# Side-chain replacements in a minibinder against a bacterial sorting domain

The target, a bacterial secretion system C-terminal sorting domain-containing protein: MWRNPTGINRFPERTFIDKIPSLTTGVLRIRFGLAKEGYVNIQVYDLTGRCVETIVNKRMGRGYYNITRSFYSHPDGVYFVKMRVGEISRMEKIIRLR

The starting design, a 92-residue minibinder: MNREEFLRRLEEAAERGDLEEAIRLLREYKRSSEVSLELKAYLAGFTTAIKEGRLLRLHDFFSEVGLDSEAAKEFLAIWRILKRGAEIARAQ

Backbone model:
Amino acid sequence: MWRNPTGINRFPERTFIDKIPSLTTGVLRIRFGLAKEGYVNIQVYDLTGRCVETIVNKRMGRGYYNITRSFYSHPDGVYFVKMRVGEISRMEKIIRLR
Amino acid sequence: MNREEFLRRLEEAAERGDLEEAIRLLREYKRSSEVSLELKAYLAGFTTAIKEGRLLRLHDFFSEVGLDSEAAKEFLAIWRILKRGAEIARAQ
Repeated sequence: MWRNPTGINRFPERTFIDKIPSLTTGVLRIRFGLAKEGYVNIQVYDLTGRCVETIVNKRMGRGYYNITRSFYSHPDGVYFVKMRVGEISRMEKIIRLR
Repeated sequence: MNREEFLRRLEEAAERGDLEEAIRLLREYKRSSEVSLELKAYLAGFTTAIKEGRLLRLHDFFSEVGLDSEAAKEFLAIWRILKRGAEIARAQ
């Protein structure tokens, strides 16, 4: 379970994106924080550049977030998770294998 | 089938533009005990890409995150052979 360090401090001091596990059997978990309101775009792409999933595409308020998505319906393969959270971005390669 | 035999047969199929044989070889090699989990995932992606007619494209993200593992380098070598085979098949 994702936690901030204290119960009173419910807002992150810095915007961040946590590392995603590189191997999944069917669940994708994405953890991030927004130090202020910002736009969030998170999309998953296959090897050829087809967007197979849009997980988030909206403005979001200050806070901590833990997003879970089922990935069981997608074929085995290598995927790229592109994440923009406010002013920062990250790209992660993940492996989907049953 | 071992890696050397796989590559030899794959190159022969590519020189003929025989993508159906290339798919059979990919499936057989994917089951080999020497193929890592990451490489199995790449080979599954090859099969999907060929079936969807998209083998000649790789996502630009591959250049950003992708060539840091032995599986990724092996994937790229295999992709180059298959790209050449697809080009030959189209010319026929």

The target's site combines strand residues (Gly77, Val78, Phe80, Met91, Lys93, Ile95) with loop residues, including Asp46 to Arg50, Asp76 and Leu97. The binder meets it mainly through helices 3 and 4. All structures and effects described here come from comparing computational predictions, and none has been measured. Each variant is built on the current lead, initially the starting design, and judged against it.

## Around target Lys93 and Phe80

Glu38Asn scores level with the starting design, which remains the lead. In binder helix 3, Glu38 forms a salt bridge with target Lys93 and rests against Ile95, whereas Asn keeps only a hydrogen bond to the lysine. A neutral polar partner appears sufficient here.

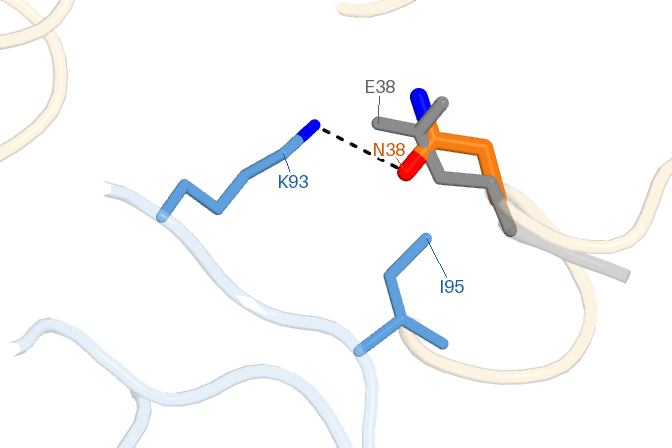
Glu38Asn beside target Lys93 and Ile95, with the old side chain gray, the new one orange and target residues blue. Here and below, any dashes link polar atoms that lie close in one sampled model; the discussion ignores those that don't recur across predictions.

Phe62Ile/Gly66Asn/Phe75Glu also makes no appreciable difference and is not kept. Binder residue 62, in helix 4, moves from target Phe80 to Leu47, while residue 75, in helix 5, gives up its contact with Leu47. Loop residue 66 only grazes target Lys93 in either form. Ile62 may compensate for the lost aromatic contact at Leu47.

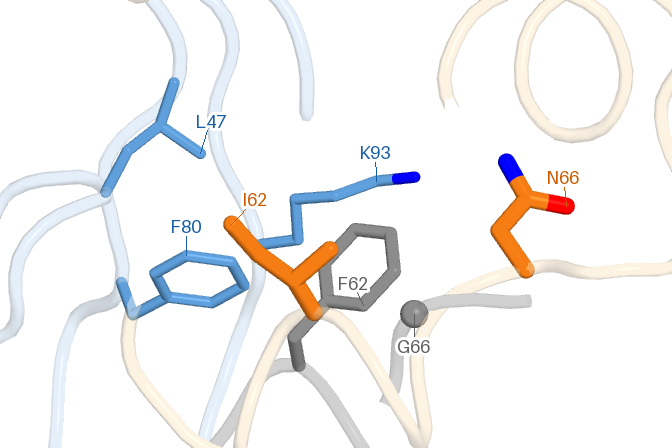
Phe62Ile and Gly66Asn with target Leu47, Phe80 and Lys93.

Val65Met leaves predicted binding essentially unchanged, so Val stays. Both side chains reach from helix 4 to target Phe80 and Met91, suggesting that this nonpolar patch accepts a longer, flexible group without rewarding it.

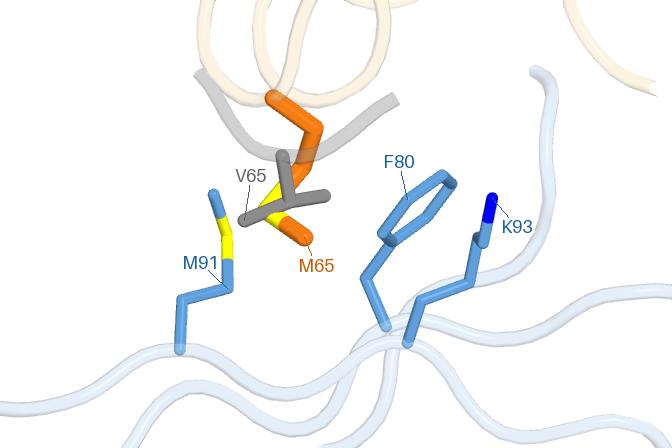
Val65Met with target Phe80, Met91 and Lys93.

Glu38Ile is predicted to impair binding severely and is discarded. The model finds no reliable placement for the binder. Ile cannot pair with the amino group of target Lys93 as both Glu and Asn do, so the position probably needs polarity more than charge.

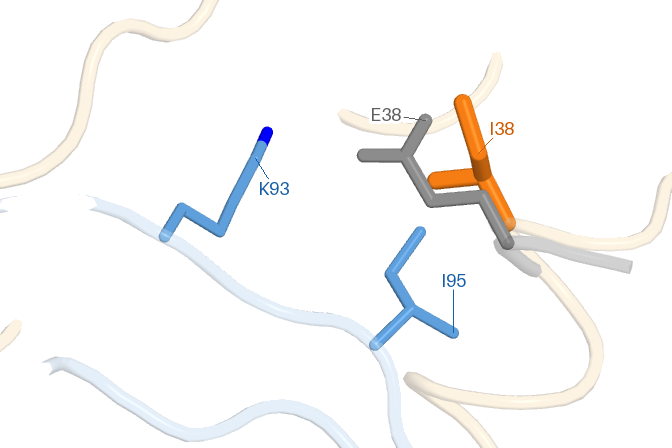
Glu38Ile near target Lys93 and Ile95.

Ala72Gly scores above the starting design and becomes the current lead. Ala72, in helix 5, only brushes target Lys93, and Gly makes no lasting contact. Elsewhere, binder Leu58 meets target Leu47 and the backbone of binder Val65 hydrogen-bonds to Lys93, while binder Tyr42 loses its bond to that lysine. The benefit seems indirect, perhaps because removing a methyl group lets neighboring residues settle differently.

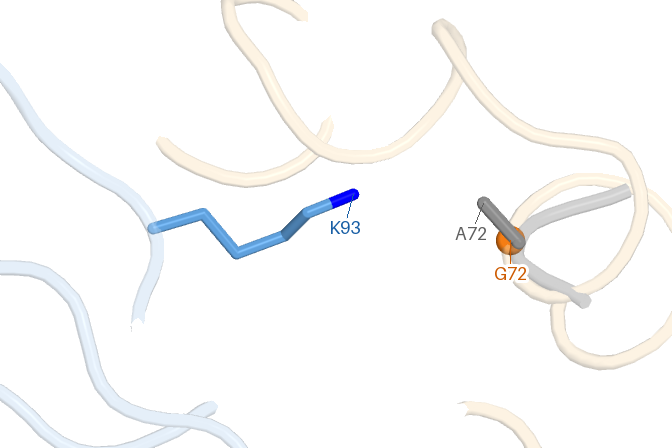
Ala72Gly near target Lys93.

## The strand surface and its flanking loops

Ala44Leu/Glu64Asp/Val65Asn falls far below the current lead and is dropped, with no dependable complex predicted. In the lead, binder Ala44 lies against target Asp76, Glu64 skims Met91, and Val65 contacts Phe80, Met91 and Lys93. Leu may crowd the aspartate, and Asn may suit the nonpolar patch poorly, but these effects cannot be separated.

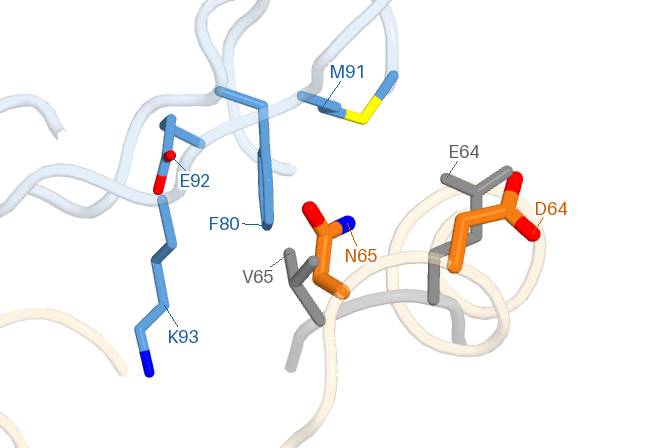
Val65Asn and Glu64Asp with target Phe80, Met91, Glu92 and Lys93.

For Glu38Ile/Tyr42Phe/Gly45Thr, predicted binding is much weaker, and the lead stands. Among these helix 3 residues, Ile38 retains contact with target Ile95 but loses the Lys93 salt bridge, and Phe42 covers Leu47 and Val78 as Tyr did. Thr45 adds packing against Leu47 and a hydrogen bond to the Val78 backbone. Since Glu38Ile is very damaging alone, the result says little about the other replacements.

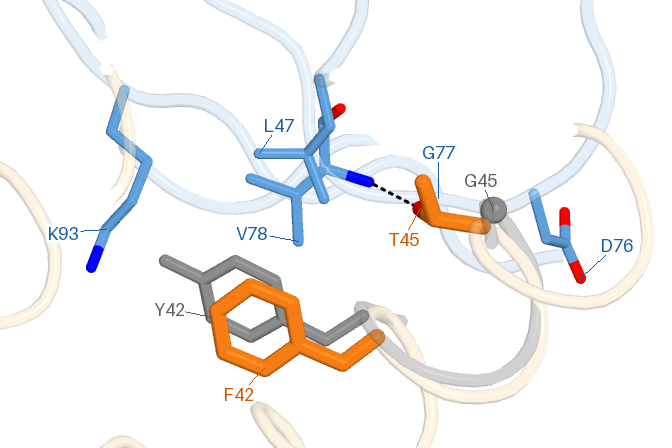
Tyr42Phe and Gly45Thr with target Leu47, Asp76, Gly77, Val78 and Lys93.

Arg54Met/Arg57Lys/Phe61Leu scores far below the lead and is rejected. No convincing bound arrangement emerges. In the lead's helix 4, Arg54 forms a salt bridge with target Asp46, both arginines hydrogen-bond to Thr48, and Phe61 spans target Tyr45, Phe80, Lys82 and Met91. Met cannot reproduce the arginine's polar interactions, which is one plausible contribution to the loss.

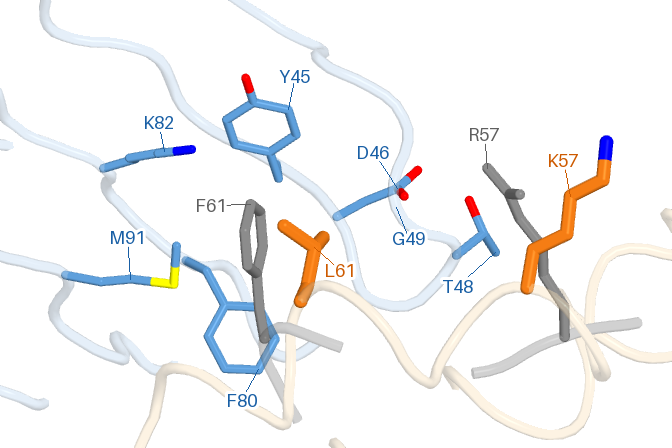
Phe61Leu and Arg57Lys with target Tyr45, Asp46, Thr48, Gly49, Phe80, Lys82 and Met91.

Ala41Arg/Phe62Leu/Asp68His is likewise predicted to impair binding greatly and is set aside. The binder's position becomes uncertain, leaving only the old contacts as a guide. Binder Ala41 fits against target Gly77 and Leu97, where Arg may be too bulky. The other replacements remove the ring contacting target Phe80 and the loop carboxylate paired with Lys93.

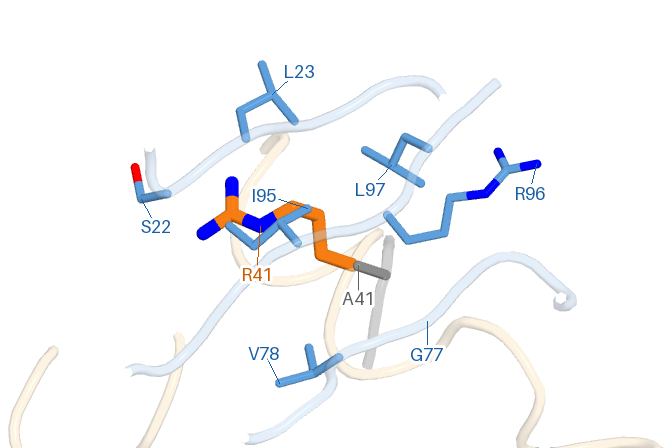
Ala41Arg, overlaid on the earlier design's pose, with target Ser22, Leu23, Gly77, Val78 and Ile95 to Leu97.

## Helix 4 between target Leu47 and Met91

Glu64Phe scores below the current lead and is not adopted. The new ring does pack against target Phe80 and Met91, where Glu hardly reached the methionine. However, binder His59 loses its backbone hydrogen bond to target Leu47 and its contact with Thr48, and binder Phe61 leaves target Lys82. Phe64 may compete with Phe61 for the same patch.

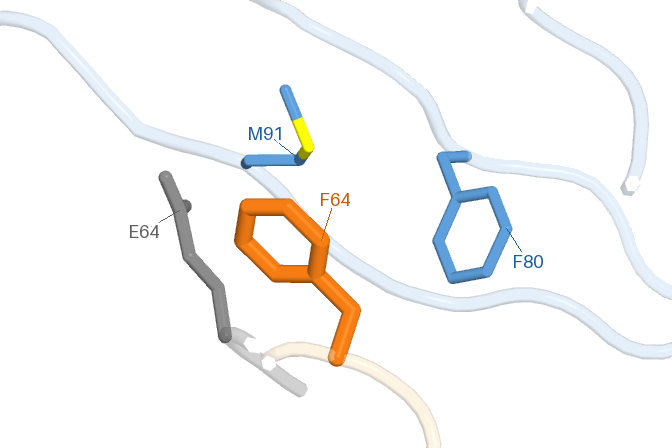
Glu64Phe against target Phe80 and Met91.

Leu58Ile/Phe61Gln/Glu64Phe is predicted to improve binding and takes over as lead. Binder Ile58 touches target Thr48 as well as Leu47, while neither Gln61 nor Phe64 holds a persistent contact. Binder Tyr42 and the Gly66 backbone gain hydrogen bonds to target Lys93, although binder Arg54 loses its salt bridge to Asp46 and His59 loses its hold on Leu47 and Thr48. Because Glu64Phe alone is unfavorable, the accompanying replacements matter, possibly by relieving crowding between rings. The contacts do not fully explain the gain.

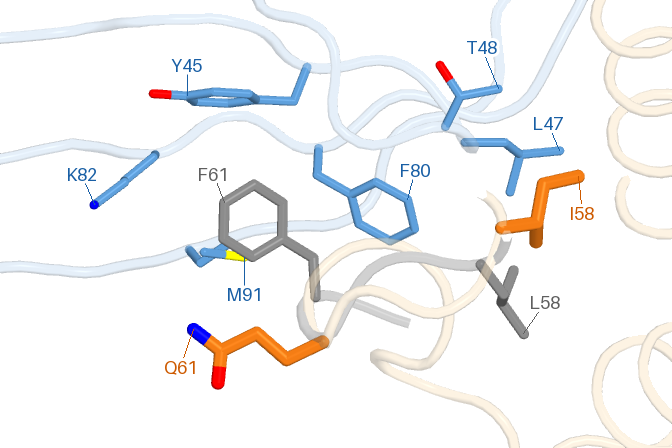
Phe61Gln and Leu58Ile with target Tyr45, Leu47, Thr48, Phe80, Lys82 and Met91.

## Along target Asp76 to Val78 and the Thr48 loop

Ala41Gly/Gly45Glu/Phe75Glu scores far below the new lead, yields no trustworthy complex and goes no further. Binder Ala41 had contacted target Gly77, Ile95 and Leu97, and Phe75 had contacted Leu47. Binder Gly45 lies close to target Leu47, Asp76 and Gly77, so Glu would bring bulk and negative charge beside an aspartate. That is a reasonable suspect, particularly as Phe75Glu was tolerated in an earlier combination.

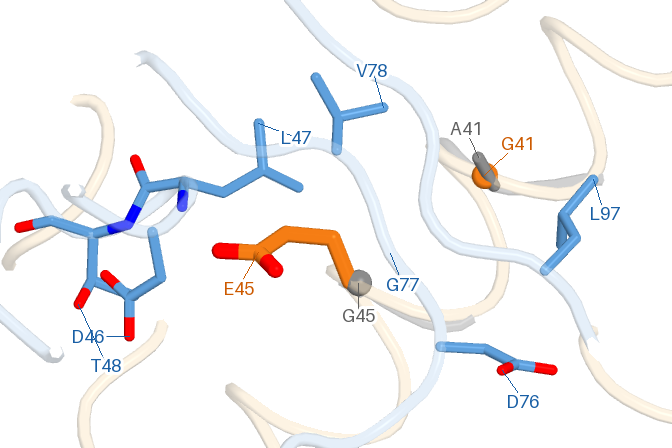
Ala41Gly and Gly45Glu, overlaid on the earlier design's pose, with target Asp46 to Thr48, Asp76 to Val78 and Leu97.

With Ala44His/Thr48Lys/Arg57Ser, predicted binding deteriorates sharply, and the lead is retained. Binder His44 hydrogen-bonds to the backbone of target Asp76, but binder Lys48 places a positive charge near target Arg50. Binder Ser57 scarcely reaches target Thr48, against which Arg had rested. Repulsion and lost packing may together outweigh the new bond.

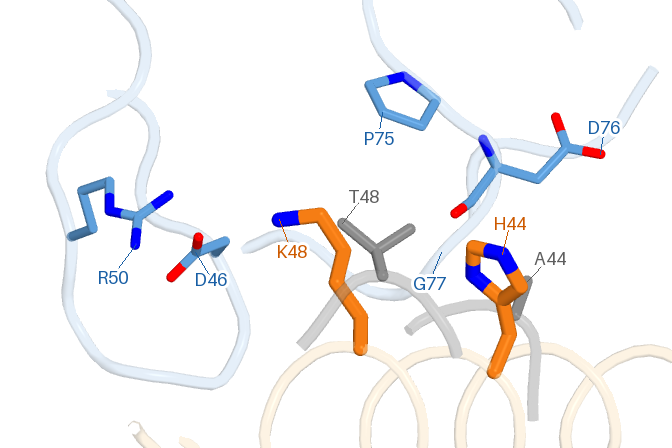
Ala44His and Thr48Lys with target Asp46, Arg50, Pro75, Asp76 and Gly77.

Tyr42Phe/Arg54Ile/Phe75Leu also scores far below the lead and is abandoned. Binder Phe42 keeps its contacts with target Leu47 and Val78 but lacks the hydroxyl that bonded to Lys93. Binder Ile54 touches target Thr48 without hydrogen-bonding to it, and Leu75 no longer holds Leu47. Losing polar anchors on both sides of the site could account for the decline.

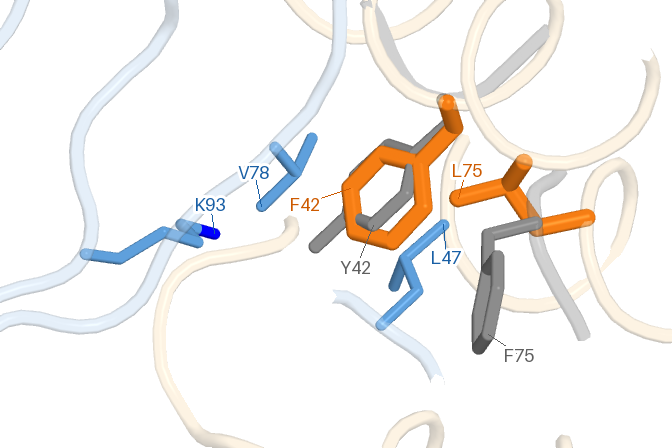
Tyr42Phe and Phe75Leu with target Leu47, Val78 and Lys93.

## Across both faces of the site

Glu38Asp/Ala41Thr/Phe62Val is predicted to impair binding heavily and is not carried forward. The model cannot place it with confidence. Asp38 preserves the charge that paired with target Lys93, and its shorter reach is a doubtful explanation because the similarly sized Asn was tolerated. Branched Thr41 may crowd target Gly77, while Val62 offers less surface to Phe80 and Met91 than Phe did.

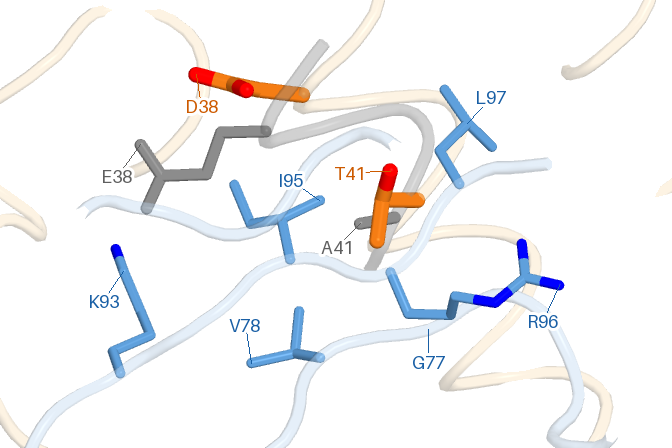
Ala41Thr and Glu38Asp with target Gly77, Val78, Lys93 and Ile95 to Leu97.

Glu52Arg/Ser63Lys/Val65Phe comes in far below the lead, which stays in place. At binder position 52, a salt bridge with target Arg50 gives way to a pair of nearby positive charges. Binder Lys63 loses the contact Ser made with target Leu47. Phe65 extends from target Phe80 to Met91 and Lys93, but the binder's Gly66 backbone loses its bond to that lysine. The charge reversal is a likely, though unisolated, liability.

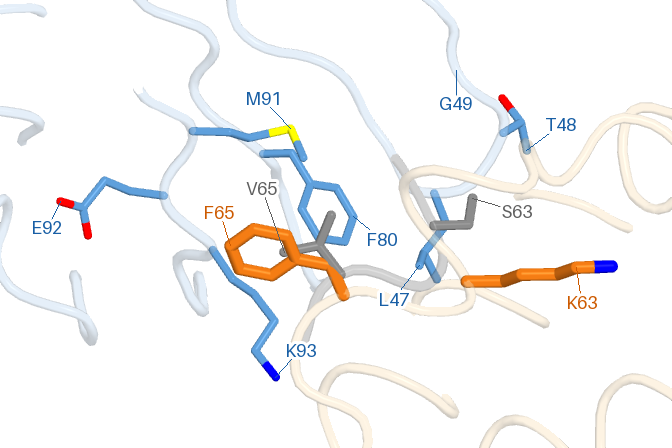
Val65Phe and Ser63Lys with target Leu47 to Gly49, Phe80 and Met91 to Lys93.

Leu25Ile/Ala41Gly/Gly45Ser scores above the current lead and replaces it. Binder residue 25, in helix 2, stays clear of the target, and Gly41 only skims the surface Ala had packed against. Ser45 contacts target Leu47 and hydrogen-bonds to the Val78 backbone, as Thr did earlier. Binder Phe64 now meets target Phe80 and Met91, while Phe62 and Val65 leave Phe80, and the backbone bond to Lys93 passes from binder Gly66 to Val65. Gly41 may make room for helix 3 to present the serine hydroxyl, though no replacement is tested alone.

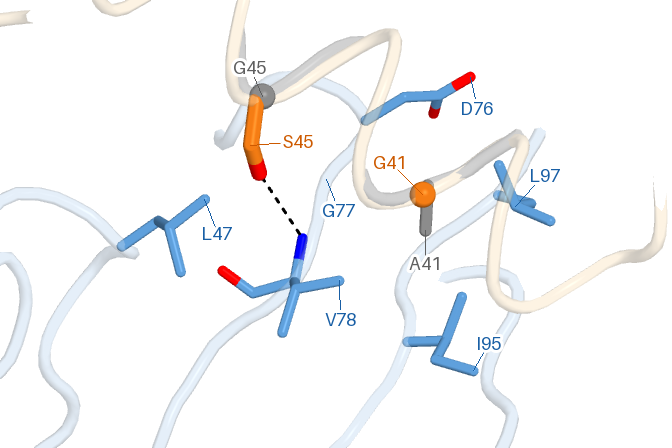
Ala41Gly and Gly45Ser with target Leu47, Asp76 to Val78, Ile95 and Leu97.

Leu37Arg/Glu52Ile/Arg54Gln is predicted to impair binding markedly and is not retained. The binder shifts, and its residue 37 moves from target Leu97 to Leu23. Ile52 cannot form the salt bridge with target Arg50, and Gln54 loses the arginine's hydrogen bonds to Thr48. Binder Lys30 also parts from target Asp76, and Tyr42 from Leu47, consistent with a loss of anchors spreading through the interface.

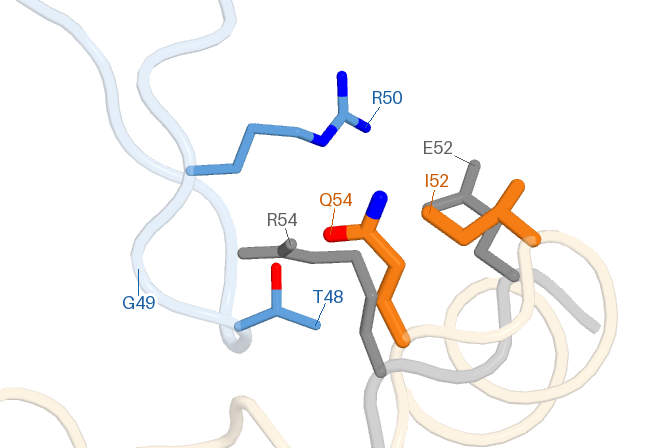
Arg54Gln and Glu52Ile with target Thr48, Gly49 and Arg50.

## The resulting interface

The best design carries Leu25Ile/Ala41Gly/Gly45Ser/Leu58Ile/Phe61Gln/Glu64Phe/Ala72Gly. It scores far above the starting design, and its interface is predicted with confidence.

Its sequence: MNREEFLRRLEEAAERGDLEEAIRILREYKRSSEVSLELKGYLASFTTAIKEGRLLRIHDQFSFVGLDSEAGKEFLAIWRILKRGAEIARAQ

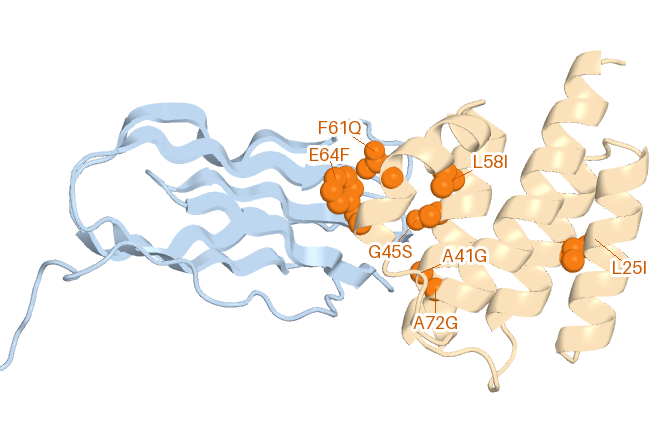
The whole final complex, with the target pale blue, the binder pale orange and side chains that differ from the start shown as orange spheres.

The predictions favor nonpolar cover for the target's exposed hydrophobic residues. Binder Tyr42, Ile58 and Phe75 gather around target Leu47, joined by Ser45 and Gln61, while binder Leu37 and Lys40 lie against Leu97. Binder Phe64 covers target Phe80 and Met91, but it appears in favored designs only alongside Ile58 and Gln61.

Polar partners surround this packing. Target Lys93 is met by binder Glu38, the Tyr42 hydroxyl and the Val65 backbone. Position 38 has the most direct evidence, accepting Glu or Asn but not Ile. Target Arg50 pairs with binder Glu52, target Asp76 with binder Lys30, and target Thr48 with the hydrogen-bonding Arg54. Along target Asp76 to Val78, the favored binder residues are small: Gly41, Ala44 and Ser45, whose hydroxyl reaches the target backbone.

The predictions argue against a hydrophobic residue at binder position 38, bulk at 41 or 44, an acid at 45, positive charge at 48 or 52, loss of Arg54, and adding Phe64 alone beside Phe61. Apart from the first and last, these cautions rest on combined replacements and are correspondingly less certain.